The target was an AfsR/SARP family transcriptional regulator from an unclassified Streptomyces, possibly a single domain of it. Its site was a largely helical surface, with a stretch of leucines, alanines and a phenylalanine bordered by charged side chains and loops. All structures and outcomes here were computed, so they are predictions of binding rather than measurements.

Target sequence: MRYLILGVTEARDERGAALPLGGMRLRALLAALALRPGRAVPVTELVADVWADELPADATAALQALVGRLRRVLGKDALTSGPGGYRLVARPEDVDLYVFERLARQGGAELEADALADAARTLRNALAVLSREVVDG

Starting design, a 67-residue minibinder with two helices: MRRRRSAREQIREKRRRFIRPFGGPIEELLDRIDDLDDDDDDEERRELLEEALSLYEEMARILRELL

Structure prediction before any mutation:
Amino acid sequence: MRYLILGVTEARDERGAALPLGGMRLRALLAALALRPGRAVPVTELVADVWADELPADATAALQALVGRLRRVLGKDALTSGPGGYRLVARPEDVDLYVFERLARQGGAELEADALADAARTLRNALAVLSREVVDG
Amino acid sequence: MRRRRSAREQIREKRRRFIRPFGGPIEELLDRIDDLDDDDDDEERRELLEEALSLYEEMARILRELL
Repeated sequence: MRYLILGVTEARDERGAALPLGGMRLRALLAALALRPGRAVPVTELVADVWADELPADATAALQALVGRLRRVLGKDALTSGPGGYRLVARPEDVDLYVFERLARQGGAELEADALADAARTLRNALAVLSREVVDG
Repeated sequence: MRRRRSAREQIREKRRRFIRPFGGPIEELLDRIDDLDDDDDDEERRELLEEALSLYEEMARILRELL
């Protein structure tokens, strides 16, 4: 599973096909979870991230419904719940933001080591991660 | 007021707007690096790489502010 959060939030399966997230609230929930891959995110933070200044009357119930919906889309093993909140079962390598940050840091280290060809290749790869958002159509 | 204007949606649109201006300049820098012919241009290659890296660092800083 790959999570794209640098632009329009998407989840893609192993074949690269986009999964049906539907609404903007579900995309917001996925992005909030994917910002902390493998880490439990407290309910209060998720509610703030999804609704910000437009809280529903029963935010906890609304969040539970969204989590249930997200679990249907991603698969039951993609999410866990517990006293610390909800967790996306993912690694940073599954999230485009952290792939981008790693490649940029790697290119910087290669430049510091005077590995100019490697640095150029690595920074080109970092640009490719961004291509969906930074390419002017 | 508007159901399409959740704060999260607005933040993502800002992220797209702030990130989009970097792609063209970065691609141009990398294209110039690819066009350099030999080791005689190592100083220019290094300068172009440093410039590209500074744009990536600025993007990363903006992205972290929106997180």

The binder's second helix laid Leu49, Leu53, Tyr56 and Leu63 along the target's nonpolar stretch, from Leu116 to Leu97. Its first helix ran past the target's Ala28 and Leu6 and ended in Asp31 and Asp34, both paired with the target's Arg124.

The first variant, p.Glu9Lys, was predicted to be neutral for binding. Neither side chain at this first-helix position held a steady contact with the target, which probably explains why reversing the charge mattered so little.

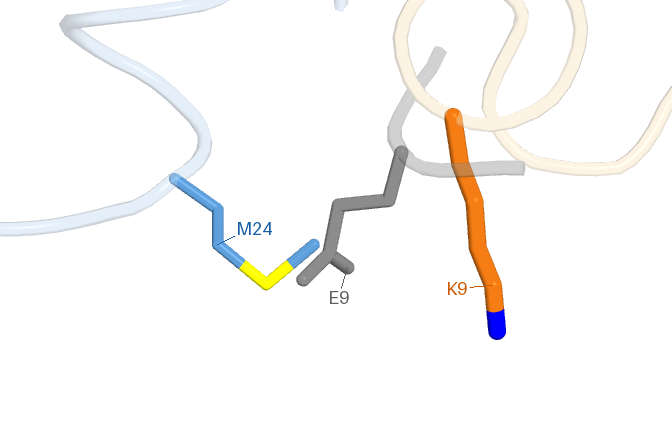
The p.Glu9Lys swap near target Met24, with the old side chain gray, the new one orange and target residues blue. The close-ups each come from a single predicted structure, whose polar contacts are dashed; a bond that most other predictions lack is treated as absent in the text.

The next swap was p.Leu36Ala, and modelled binding was unchanged. This residue sat in the loop between the binder's helices, with no lasting hold on the target before or after shortening.

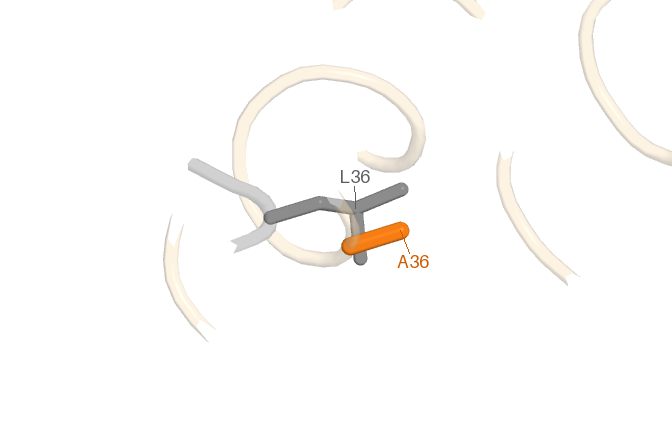
The p.Leu36Ala swap, with no target residue close enough to draw.

Under p.Met1Lys, predicted affinity did not move. The binder's first residue engaged the target in neither form, and new contacts elsewhere, between binder Arg46 and target Leu111, brought no evident benefit.

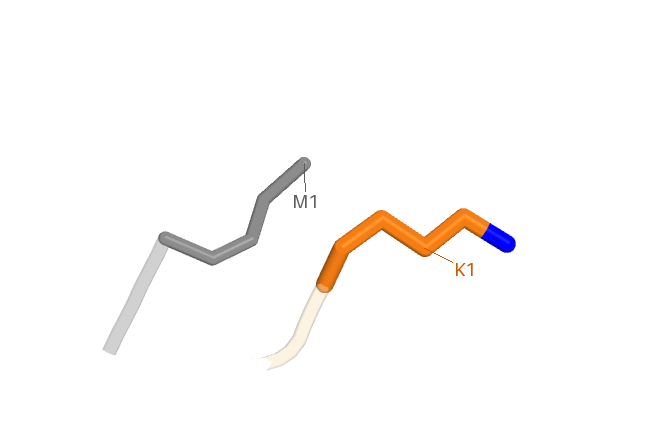
The p.Met1Lys swap, with the old binder laid onto the new pose and no target residue near enough to show.

The p.Ala60Ile swap was predicted to make a tighter binder. On the second helix, alanine had only grazed the target's Phe100, whereas isoleucine rested against Glu101. The larger side chain presumably filled spare room, since even glutamate offers a short nonpolar stem. This became the best design so far.

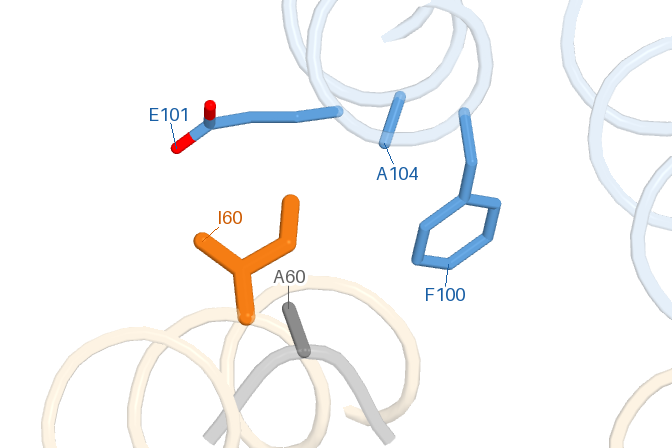
The p.Ala60Ile swap beside target Phe100, Glu101 and Ala104.

For p.Arg15Leu, the predicted effect was favorable. This first-helix arginine had lain against the target's Val134 and Gly137 and hydrogen-bonded to their backbone. Leucine gave up those bonds and settled against Leu6 and Val134, suggesting that a nonpolar side chain suited the spot better. Elsewhere, binder Arg4 paired with target Asp49, and binder Ile11 met target Leu35. The swap was carried forward with Ile60.

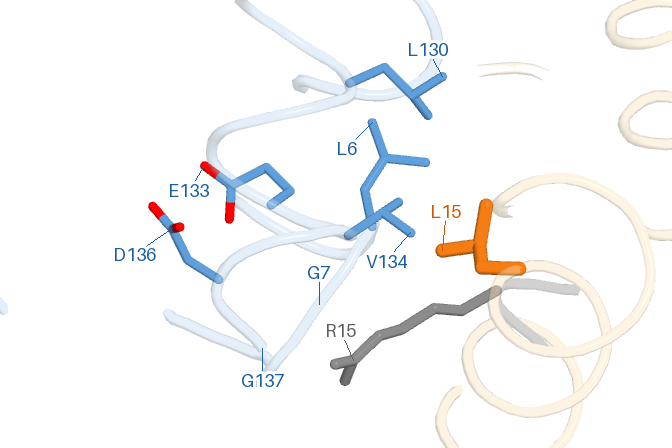
The p.Arg15Leu swap among target residues including Leu6, Val134 and Gly137.

With p.Leu67Ile came no change in computed binding. The binder's terminal leucine had leaned on the target's Leu35 and Tyr98, while isoleucine only brushed Arg36 and Tyr98. Close packing at this tip seemed dispensable.

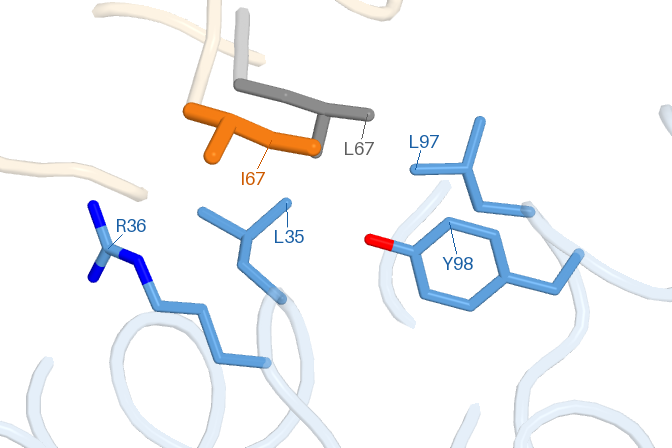
The p.Leu67Ile swap near target Leu35, Arg36, Leu97 and Tyr98.

Under p.Arg45Lys, expected affinity held level. Both side chains lay against the target's Leu116 from the second helix, as one might expect of two long, positively charged residues with hydrocarbon stems.

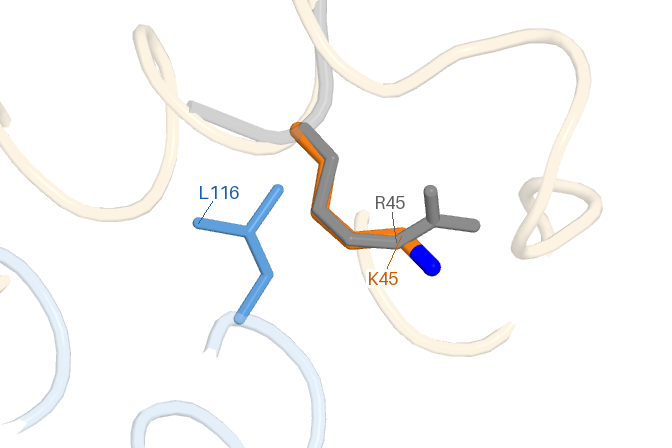
The p.Arg45Lys swap beside target Leu116.

The p.Leu53Ser variant was predicted to be neither tighter nor looser than the best design so far. Leucine had covered the target's Gly108, and serine scarcely reached Gly108, Leu111 or Leu123. The contacts did not explain this tolerance midway along the second helix. Binder Arg4 also lost its salt bridge to target Asp49, and binder Ala7 and Ile11 lost some packing.

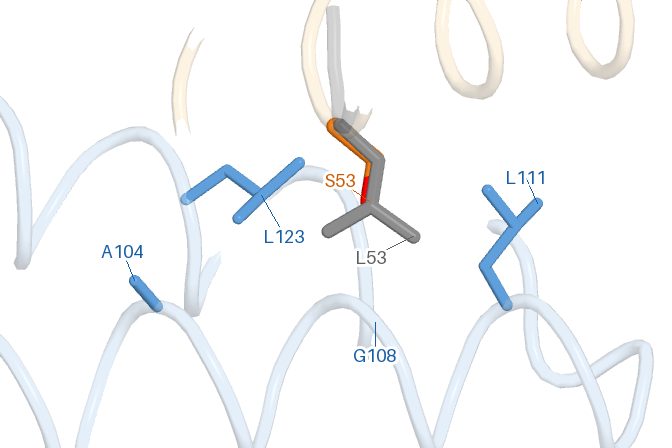
The p.Leu53Ser swap near target Ala104, Gly108, Leu111 and Leu123.

The predicted effect of p.Arg46Asn was strongly unfavorable. From the second helix, arginine had formed a salt bridge with the target's Asp114 and rested on Leu116. Short, uncharged asparagine made only glancing contact with Leu111 and Leu116, so both charge and reach may have mattered. The first helix shed the same contacts as under p.Leu53Ser, making those a less likely cause.

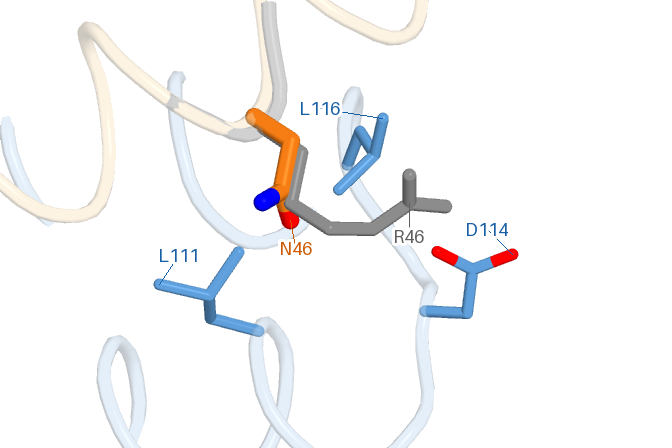
The p.Arg46Asn swap beside target Leu111, Asp114 and Leu116.

Next came p.Arg45Asn, and modelled binding declined sharply. Asparagine hardly reached the target's Leu116, which both arginine and lysine had covered. The position apparently needed a long side chain, though the lost charge or asparagine's poorer fit to a helix could also have contributed.

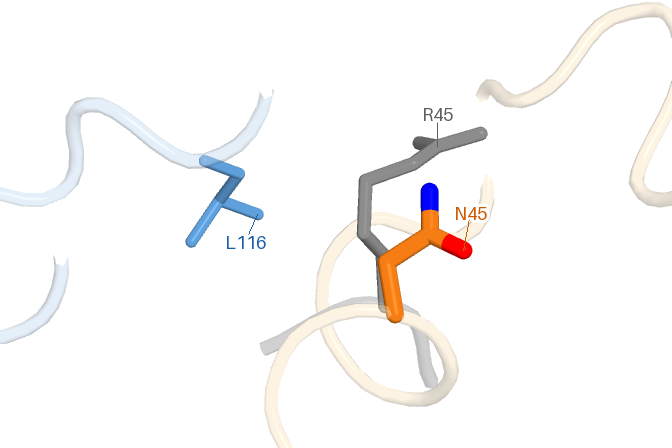
The p.Arg45Asn swap next to target Leu116.

Under p.Glu43Ala/p.Leu63Met, computed affinity stayed about the same. Binder position 43 had no steady partner either way. Farther along the second helix, methionine kept leucine's contacts with the target's Leu97 and Phe100 and added Leu6, a reasonable fit for a flexible nonpolar residue. Neither swap was kept.

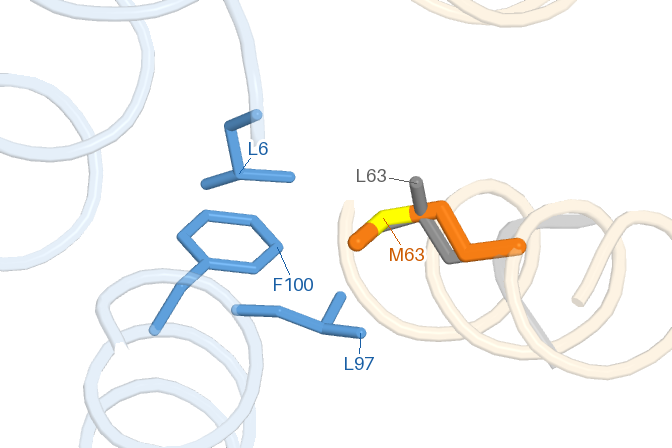
The p.Leu63Met swap among target Leu6, Leu97 and Phe100.

The pair p.Arg3Lys/p.Leu63Ala was expected to make a looser binder. Near the binder's N-terminus, arginine and lysine alike only skimmed the target's Asp53. Alanine at 63, however, lost the target's Phe100 and kept only a faint touch on Leu97. Since methionine had been tolerated there, lost nonpolar bulk was the likelier cause, although neither swap was tested alone.

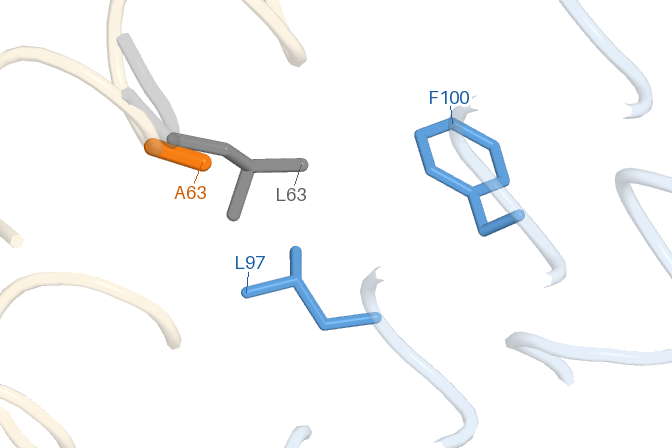
The p.Leu63Ala swap near target Leu97 and Phe100.

For p.Leu49Phe/p.Met59Gln, the predicted effect was heavily unfavorable, and the binder adopted a different pose. Binder Leu49 had nestled among the target's Leu111, Leu116, Ala119 and Ala120, but phenylalanine found no stable contact. Binder Met59 had lain on the target's Phe100 and Leu130, while glutamine merely grazed Leu127. An oversized ring, a polar amide on a greasy surface, or both could have dislodged the second helix.

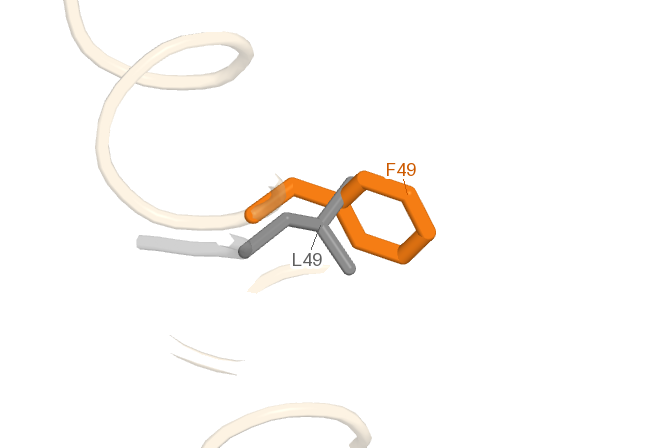
The p.Leu49Phe swap, with the old binder laid onto the new pose and no target residue within drawing range.

The binder then received p.Arg8Tyr/p.Leu63Met, and modelled binding improved. Early in the first helix, arginine had made only light contact with the target's Thr9, Arg27 and Ala31. Tyrosine fitted against all of these plus Met24 and Ala28, and hydrogen-bonded to Thr9, including its backbone. A ring tipped with a hydroxyl can serve both roles.

Binder Met63 added the target's Leu6 and Leu130 to Leu97 and Phe100. Elsewhere, binder Arg12 bonded to the backbone of target Ile5 and Gly7, and binder Arg4 switched from target Asp49 to Asp53. Met63 had appeared earlier in a neutral pair, which pointed toward tyrosine without isolating it. Both swaps entered the best design so far.

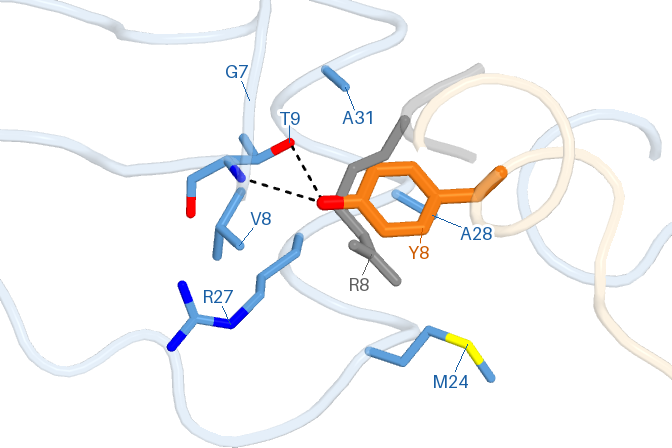
The p.Arg8Tyr swap among target residues including Thr9, Met24, Arg27, Ala28 and Ala31.

Under p.Asp37Ile, predicted affinity did not shift. Like its neighbor at 36, this binder loop position formed no persistent contact, so the added hydrophobic surface apparently had nothing to meet.

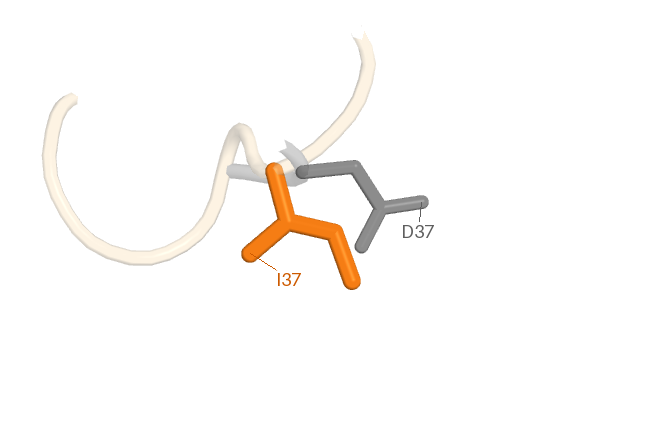
The p.Asp37Ile swap, with no target residue close enough to show.

The p.Arg12Ala/p.Glu50Arg variant was predicted to bind more loosely than the best design so far. Alanine could not replace arginine's hydrogen bonds to the backbone of the target's Ile5 and Gly7, and binder Tyr8 lost touch with target Met24. At binder position 50, both side chains lay on the target's Leu111. The missing bonds offered the simpler explanation, but the charge reversal could not be excluded.

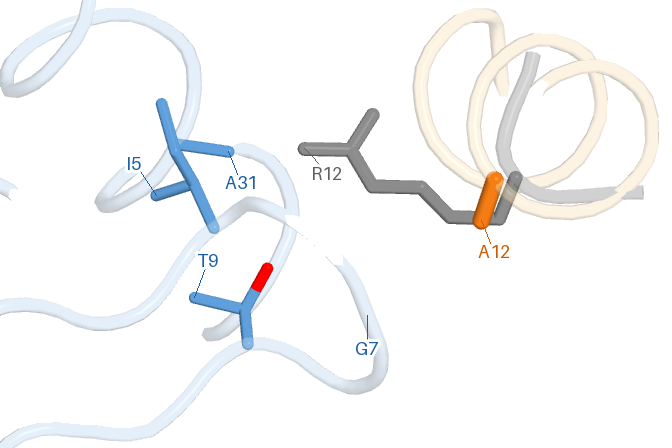
The p.Arg12Ala swap near target Ile5, Gly7, Thr9 and Ala31.

The predicted effect of p.Tyr8Arg/p.Asp42Ala was unfavorable. The restored arginine kept the target's Ala31 and paired with Asp49, but lost tyrosine's bonds to Thr9 and most of its packing, and came near the like-charged Arg36. Binder Arg12 also let go of target Ile5. On the second helix, alanine barely reached the target's Leu116, where Asp42 had rested. This fitted a preference for tyrosine at 8, though either swap could have contributed.

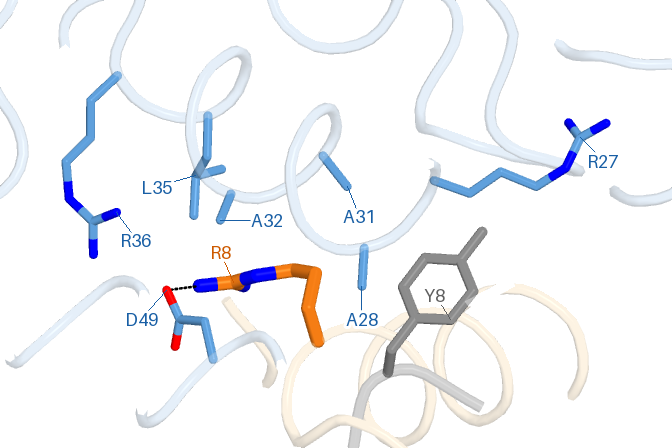
The p.Tyr8Arg swap near target residues including Ala31, Arg36 and Asp49.

The overall best design therefore carried p.Arg8Tyr/p.Arg15Leu/p.Ala60Ile/p.Leu63Met. It was predicted to bind far better than the starting design, with a confidently modelled interface.

Final sequence: MRRRRSAYEQIREKLRRFIRPFGGPIEELLDRIDDLDDDDDDEERRELLEEALSLYEEMIRIMRELL

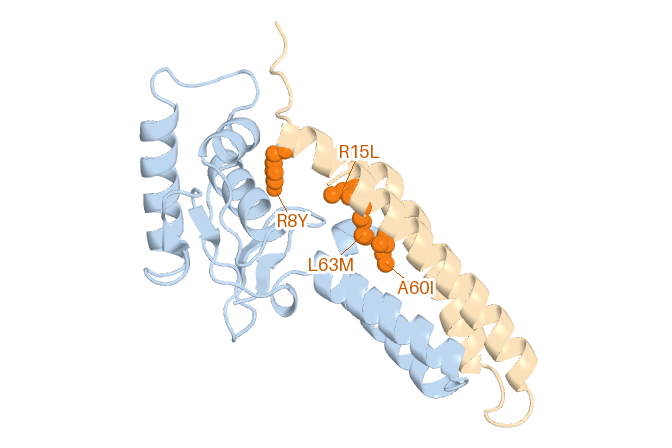
The final complex, with the target pale blue, the binder pale orange and side chains that differ from the start as orange spheres.

On the binder's second helix, the predictions favored nonpolar residues along the target's hydrophobic stretch: isoleucine at 60 against Phe100 and Glu101, and leucine or methionine at 63 against Leu97 and Phe100. They also favored keeping Leu49 and Met59, which were only changed together. At the helix's start, they preferred arginine or lysine at 45 over the target's Leu116, and arginine at 46 to pair with its Asp114.

On the first helix, the predictions favored tyrosine at 8 beside the target's Thr9 and probably arginine at 12 for backbone hydrogen bonds. Leucine was preferred at 15, although it was not among the final model's steady contacts. Binder Tyr56, Leu30, Asp31 and Asp34 held the region around the target's Leu123 and Arg124 but were never varied.

The models argued against asparagine at 45 or 46 and, less directly because the swaps came in pairs, against alanine at 12 or 63 and phenylalanine at 49 combined with glutamine at 59. The swaps tried at binder positions 1, 9, 36, 37, 53 and 67 were tolerated but offered no predicted gain.